The target is a disulfide oxidoreductase from Desulfuromonadales, or possibly one domain of it. The site spans helical surface and neighboring loops, including a stretch with a pair of cysteines.

Target sequence: MNLKVNKNMTFKDVLDMGPEVVQVFVKYNMGCVGCAAAKFESIEQGAKAHGVNLDDLLRDLNNALND

The binder is an antibody Fv, and its starting version has no reliably predicted position on the target.

Starting sequences: VH: QVQLVESGPEMRKPGESLKISCKTSGYSSHEINIAWVRQLPGKGLQWMGIISDFDSEIRYHPSVQGHVTMSTDSSLTTAYLQWSSLKASDTGIYYCARHEQFFGFFSFFASWGQGTLVTVSS VL: DIQLTQSPDSLAVSLGERATINCKSSQSLSSSDSKHDYLAWYQHKSGQPPKLLFFWTRLRASGVSDRFSGSGSGTDFTLTIDNLQAEDVALYYCQHSDEDLTNFGQGTKLEIK

Structure prediction before any mutation:
Amino acid sequence: MNLKVNKNMTFKDVLDMGPEVVQVFVKYNMGCVGCAAAKFESIEQGAKAHGVNLDDLLRDLNNALND
Amino acid sequence: QVQLVESGPEMRKPGESLKISCKTSGYSSHEINIAWVRQLPGKGLQWMGIISDFDSEIRYHPSVQGHVTMSTDSSLTTAYLQWSSLKASDTGIYYCARHEQFFGFFSFFASWGQGTLVTVSS
Amino acid sequence: DIQLTQSPDSLAVSLGERATINCKSSQSLSSSDSKHDYLAWYQHKSGQPPKLLFFWTRLRASGVSDRFSGSGSGTDFTLTIDNLQAEDVALYYCQHSDEDLTNFGQGTKLEIK
Repeated sequence: MNLKVNKNMTFKDVLDMGPEVVQVFVKYNMGCVGCAAAKFESIEQGAKAHGVNLDDLLRDLNNALND
Repeated sequence: QVQLVESGPEMRKPGESLKISCKTSGYSSHEINIAWVRQLPGKGLQWMGIISDFDSEIRYHPSVQGHVTMSTDSSLTTAYLQWSSLKASDTGIYYCARHEQFFGFFSFFASWGQGTLVTVSS
Repeated sequence: DIQLTQSPDSLAVSLGERATINCKSSQSLSSSDSKHDYLAWYQHKSGQPPKLLFFWTRLRASGVSDRFSGSGSGTDFTLTIDNLQAEDVALYYCQHSDEDLTNFGQGTKLEIK
């Protein structure tokens, strides 16, 4: 089963999939992922830059979109 | 989870200085991205400005520009709001809030400090 | 500058009934691609900090009851509280920000009739 969100997607791709993911980004203190510079980075790149556990972030993003 | 803890209530006379603080904590890094919002007596919520230490942004509402100064201390994960000379009309409750910005310039405030009561009277 | 005007300034609603609070903006709050309307709602109870209820008009913040809903588009927005409970007594504010400023509506006081 393929997850809706994977590490290679950009923040713009994920935000465009469903606005419900915004709550996840708020939880991880990633509140500027939609700004011009950051939105084209991959989920993996953003997790690394913010010191966020990638697996946890991906799990929460996928849960938000499947609810 | 993100938590904002503000300094305690303050009483001052007009003309005195004051610096209040907002300590942030949470899962992600020590980045500070804080708005100050006040409520003066008989008034609604008023945005005063924002300060961010990760992109060095600082922006004041014109009504408080030149009257207050916002600053940060990244080593303490703390934002500050200060007056060099308080006025009686500064009496009110001062909230810090974590501002969130997605798509363009729209910001909203997901987490709030408990508020600092500032009383300025002769 | 975008101004937000709420109506009514105050209202009293019986327990279990529906409360409706309106917010009108001086300019459209729709994104350029028309996918989003950039308005937030807050609840401010006495002795507590403001609490985010909705952002982007209808997206529910964490911990907000299903009795609340946000709707509207363009310049006209509505916060609706169904099955009103005593704990819903508060001031309610809409909010928008642009490149320069953040603006709150003047607030609406909700009381139990």

Residues are numbered sequentially along each chain, not by an antibody scheme. Every structure and outcome here is computed, not measured. Each trial is compared with the parent, the best design up to that point.

Trial 1 combines heavy-chain H99→V and G104→D, both in CDR-H3, and gives a better predicted binder. A defined pose emerges, with V99 against target V33, while D104 finds no lasting partner. Two valines make a plausible hydrophobic match, but neither substitution is tested alone. Both enter the parent.

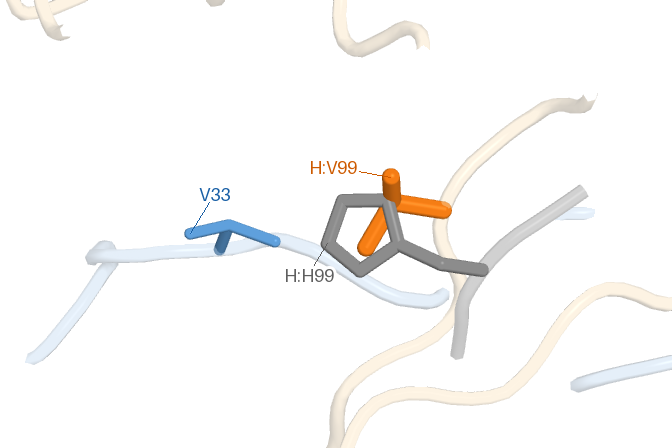
Heavy-chain H99→V beside target V33, with the old side chain gray, the new one orange and target residues blue. Throughout, dashed lines are the polar contacts of just the one model drawn; the text goes by what most predictions agree on, which may be fewer bonds.

Trial 2, heavy-chain F54→V in CDR-H2, ranks about the same. The phenylalanine rests against target C32, whereas the smaller valine makes no consistent contact, suggesting that this interaction contributes little. The parent keeps F54.

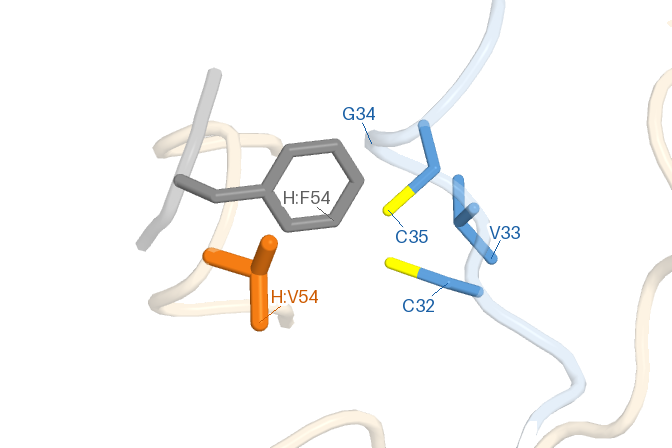
Heavy-chain F54→V with target C32, V33, G34 and C35.

Trial 3 pairs heavy-chain E100→F in CDR-H3 with light-chain W56→I in CDR-L2, for a predicted gain. The glutamate only grazes target G31, but phenylalanine spreads over V26, N29, M30 and G31, an uncharged patch that probably suits a ring better than a carboxylate. Isoleucine gives up most of the tryptophan's contact with target P19 and V22. Meanwhile, heavy-chain F103 and F108 reach V22, and light-chain H36 reaches P19. Both substitutions are carried forward.

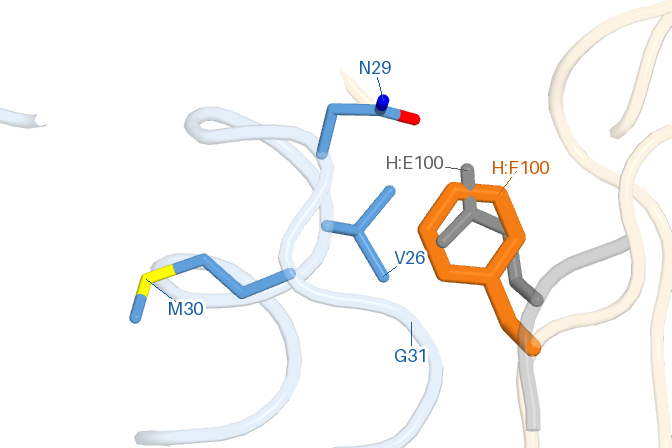
Heavy-chain E100→F with target V26, N29, M30 and G31.

Trial 4, heavy-chain Y27→T in CDR-H1 with light-chain F55→P in the framework, leaves the ranking essentially unchanged. Threonine still meets target N29, but proline loses the ring's packing against V22 and only brushes Q23. The pose shifts: heavy-chain E31 gains a hydrogen bond to target H50, while heavy-chain S28 loses its bond to that residue's backbone. Gains and losses may cancel, and neither substitution is kept.

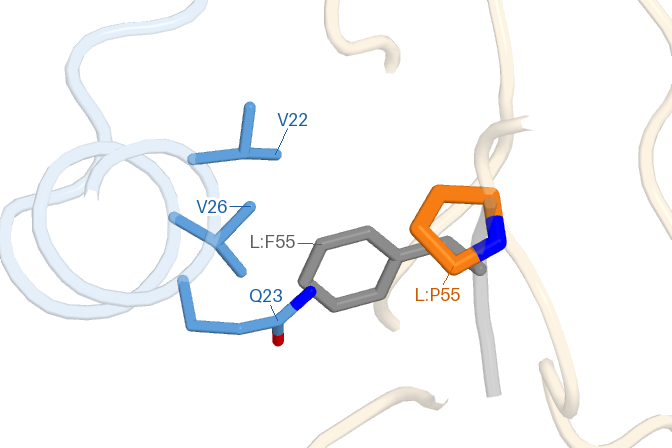
Light-chain F55→P with target V22, Q23 and V26.

In trial 5, heavy-chain F100→L comes out about level with the parent. Leucine holds on to target V26 and G31 but lets go of N29 and M30. A smaller hydrophobic side chain seems adequate here, though F100 stays.

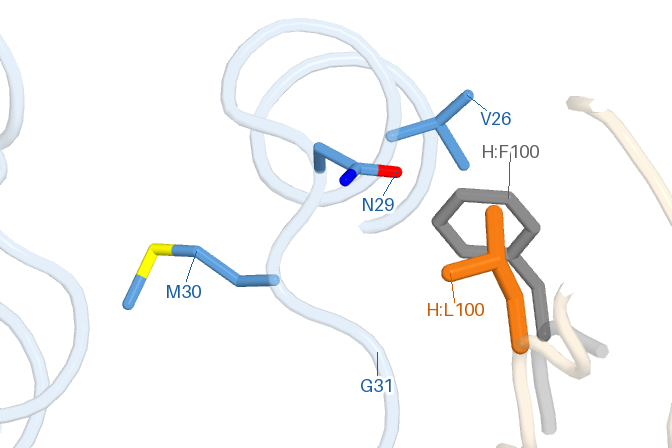
Heavy-chain F100→L with target V26, N29, M30 and G31.

Trial 6, heavy-chain F54→D, makes no appreciable difference to the prediction. Contact with target C32 disappears again, and even a negative charge is tolerated, as might be expected at the edge of an interface. The parent stands.

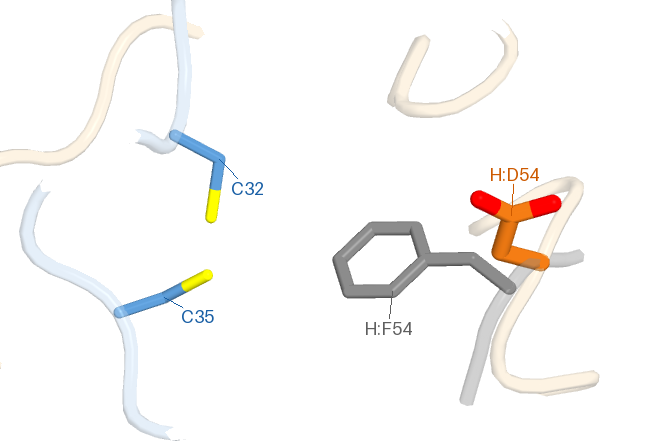
Heavy-chain F54→D near target C32 and C35.

Trial 7 introduces heavy-chain F102→R in CDR-H3 and yields a far poorer predicted binder. In the parent, the ring nestles among target L15, V22, F25, V26, M30, G31 and V33. With arginine, the antibody can no longer be placed with confidence. The likely reason is the cost of burying a charge in such greasy surroundings. F102 is retained.

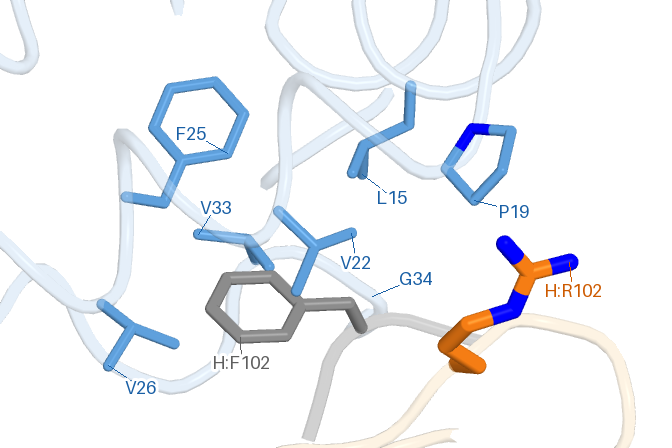
Heavy-chain F102→R with target residues including L15, V22, F25, V26 and V33.

Trial 8, heavy-chain S29→I in CDR-H1, ranks much like the parent. Isoleucine turns a glancing touch on target A49 into fuller packing, but the extra contact brings no evident benefit and is not kept.

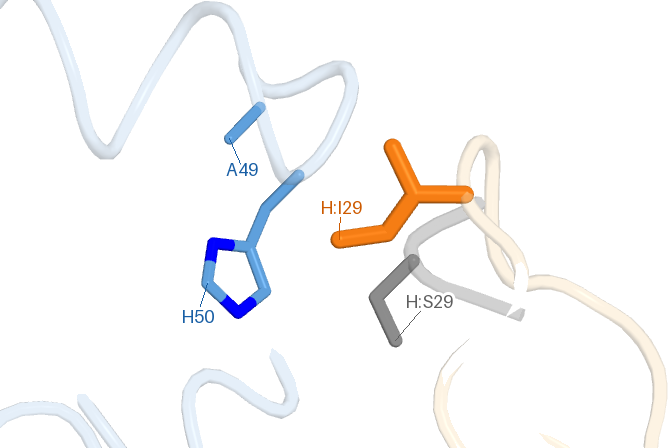
Heavy-chain S29→I beside target A49 and H50.

Trial 9 combines heavy-chain F100→L with light-chain R58→S in CDR-L2 and is predicted to destabilize the complex. Leucine again covers only target V26 and G31, while serine cannot replace the arginine's salt bridge to target E20. Heavy-chain R98 also loses its hydrogen bond to target N29. Since F100→L alone is neutral, suspicion falls on R58→S, by itself or in combination. The pair is dropped.

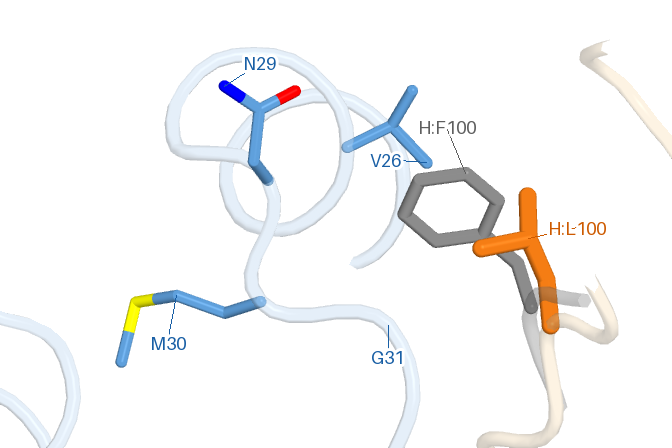
Heavy-chain F100→L alongside target V26, N29, M30 and G31.

Trial 10, heavy-chain S111→I in CDR-H3 with light-chain L59→F in CDR-L2, brings no clear predicted change. Isoleucine just reaches target N29, where serine has no regular contact. Phenylalanine preserves the leucine's packing against target P19 and E20 but loses Q23. The added bulk seems tolerated, and the parent is unchanged.

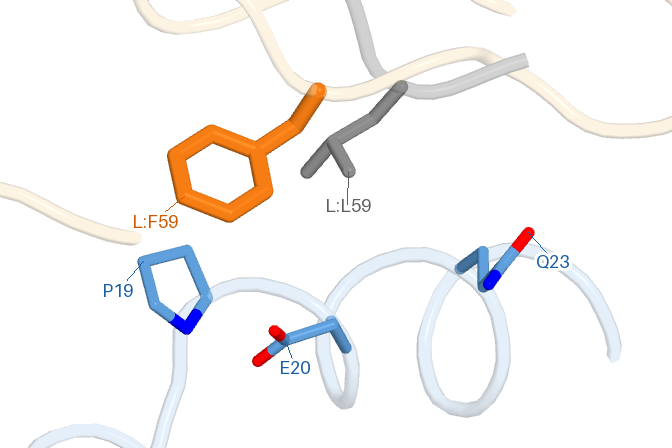
Light-chain L59→F with target P19, E20 and Q23.

In trial 11, light-chain I56→R ranks worse. Either side chain only skims target V22, so the direct contact explains little. However, heavy-chain F103 and F108 both lose their hold on that valine, suggesting that a long, charged neighbor disturbs the hydrophobic cluster. I56 stays.

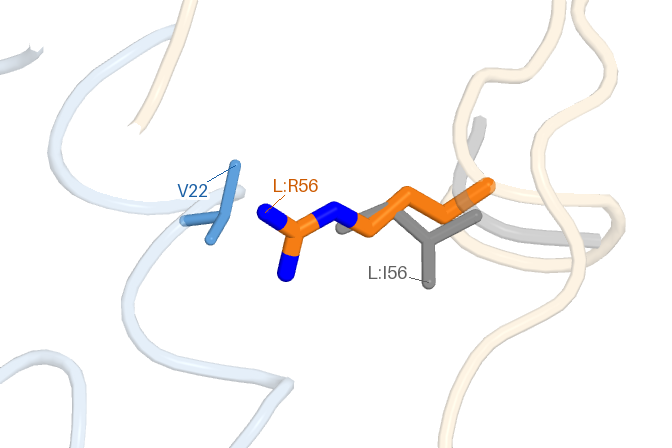
Light-chain I56→R next to target V22.

Trial 12 joins heavy-chain Y27→F to light-chain R58→I, and the result is a predicted loss. Without its hydroxyl, residue 27 makes only faint contact with target N29, and isoleucine forfeits the salt bridge to target E20. Neither substitution is isolated or kept, but the echo of trial 9 suggests that the charge pair matters.

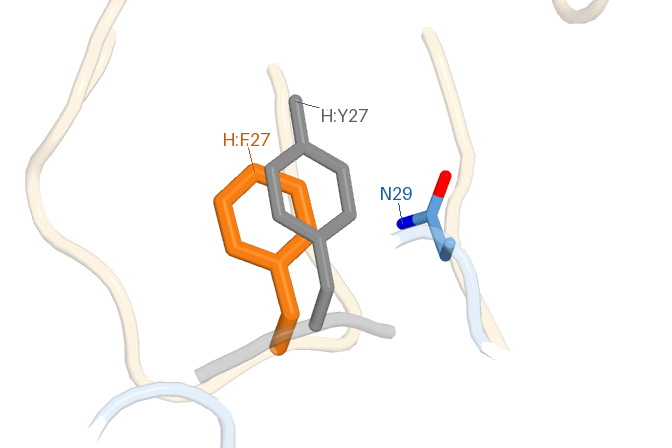
Heavy-chain Y27→F beside target N29.

Trial 13, heavy-chain F54→M, roughly ties with the parent and is set aside. Although flexible and hydrophobic, methionine does not maintain the contact with target C32. Valine, aspartate and methionine all give up that contact without a clear penalty.

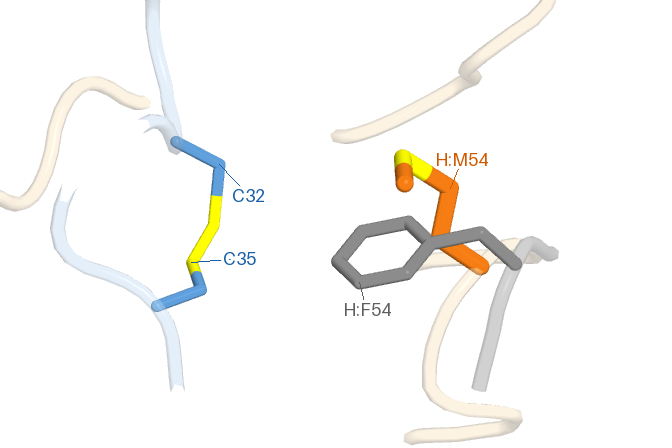
Heavy-chain F54→M near target C32 and C35.

Trial 14, heavy-chain F100→Q with light-chain R60→T in CDR-L2, produces a large predicted loss. Glutamine retains only target G31 from the ring's footprint, and the hydrogen bond from heavy-chain R98 to target N29 disappears. Residue 60 still bonds to target Q23 through its own backbone. The contacts point toward lost hydrophobic packing at position 100, though R60→T may share the blame. Both are discarded.

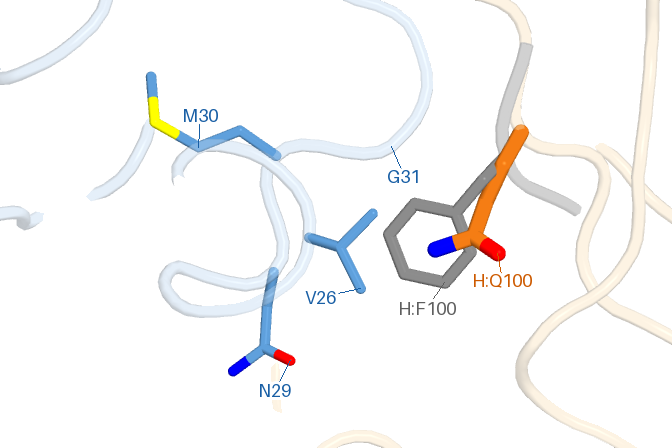
Heavy-chain F100→Q with target V26, N29, M30 and G31.

Trial 15, light-chain A61→N in CDR-L2, is predicted to stabilize the complex. Alanine has no persistent contact, whereas asparagine lightly touches target V26. Light-chain F55 also settles against V26, while heavy-chain Y27 leaves target N29. The benefit may be indirect, through a small adjustment of the loop. N61 joins the parent.

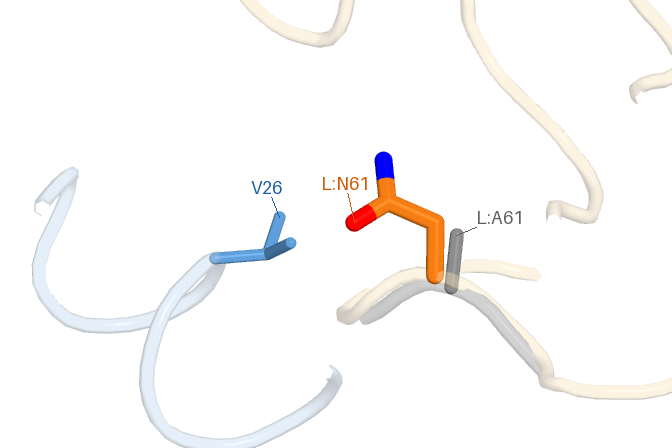
Light-chain A61→N beside target V26.

In trial 16, heavy-chain Q101→E in CDR-H3 ranks about even. The hydrogen bond to target G31 runs from backbone to backbone, which probably explains why it survives a new side chain. Elsewhere, heavy-chain D104 gains a salt bridge to target K39 and heavy-chain F102 loses contact with V26. The parent keeps Q101.

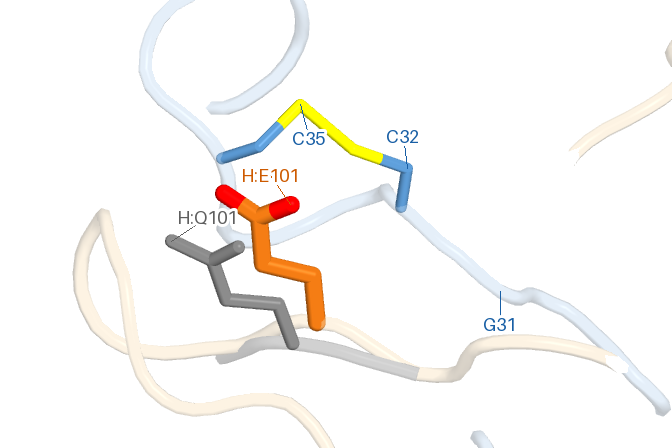
Heavy-chain Q101→E with target G31, C32 and C35.

Trial 17, heavy-chain F100→E, restores the starting residue and gives a poorer predicted binder. Broad packing across target V26, N29, M30 and G31 dwindles to light touches on V26 and G31. This reversal isolates position 100 and supports a role for phenylalanine in the gain of trial 3. F100 remains.

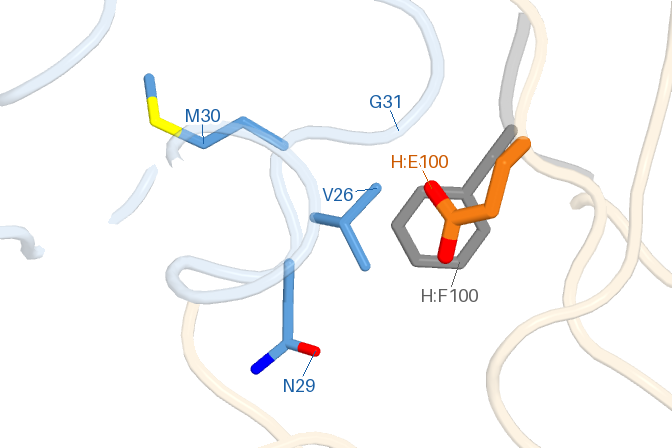
Heavy-chain F100→E with target V26, N29, M30 and G31.

Trial 18, heavy-chain F103→Y in CDR-H3, ranks better. Tyrosine preserves the ring's contacts with target L15, P19 and V22 and adds a hydrogen bond to the L15 backbone. Its hydroxyl presumably supplies a polar anchor without sacrificing hydrophobic fit. The substitution is kept.

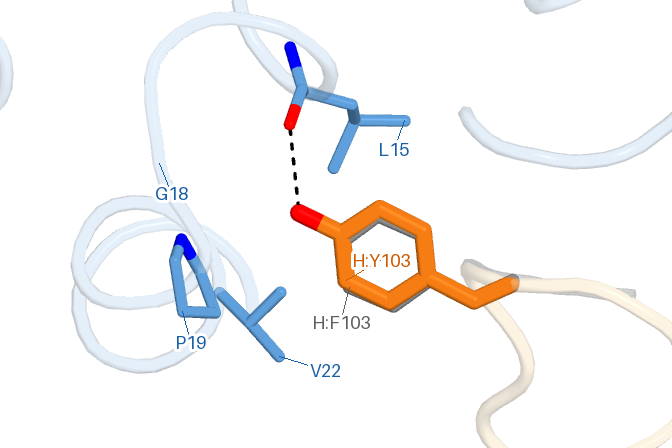
Heavy-chain F103→Y with target L15, G18, P19 and V22.

The best design overall carries heavy-chain H99→V, E100→F, F103→Y and G104→D, plus light-chain W56→I and A61→N. It ranks far better than the start, although its predicted interface is only moderately confident.

Final sequences: VH: QVQLVESGPEMRKPGESLKISCKTSGYSSHEINIAWVRQLPGKGLQWMGIISDFDSEIRYHPSVQGHVTMSTDSSLTTAYLQWSSLKASDTGIYYCARVFQFYDFFSFFASWGQGTLVTVSS VL: DIQLTQSPDSLAVSLGERATINCKSSQSLSSSDSKHDYLAWYQHKSGQPPKLLFFITRLRNSGVSDRFSGSGSGTDFTLTIDNLQAEDVALYYCQHSDEDLTNFGQGTKLEIK

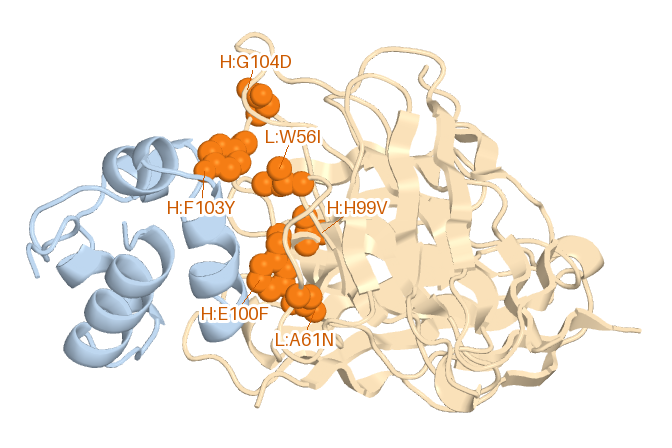
The final complex, with the target pale blue, the binder pale orange and side chains that differ from the start as orange spheres.

Above all, the predictions favor an aromatic CDR-H3 laid across the target's hydrophobic surface around L15, V22, F25 and V26. Heavy-chain F102 sits at its center, supported by F108. Heavy-chain position 100 does best with a hydrophobic side chain, either phenylalanine or leucine, and position 103 with a tyrosine that both packs and hydrogen bonds. Around this core, heavy-chain R98 bonds to target N29 and the Q101 backbone to target G31.

On the light-chain side, the predictions favor arginine at 58, opposite target E20, and asparagine at 61, with F55 and L59 lying against the target helix. They disfavor charge in or beside the hydrophobic core, as with arginine at heavy-chain 102 or light-chain 56 and glutamate at heavy-chain 100, and both designs lacking light-chain R58 rank worse. Heavy-chain positions 29 and 54 tolerate the substitutions tried but offer no predicted gain.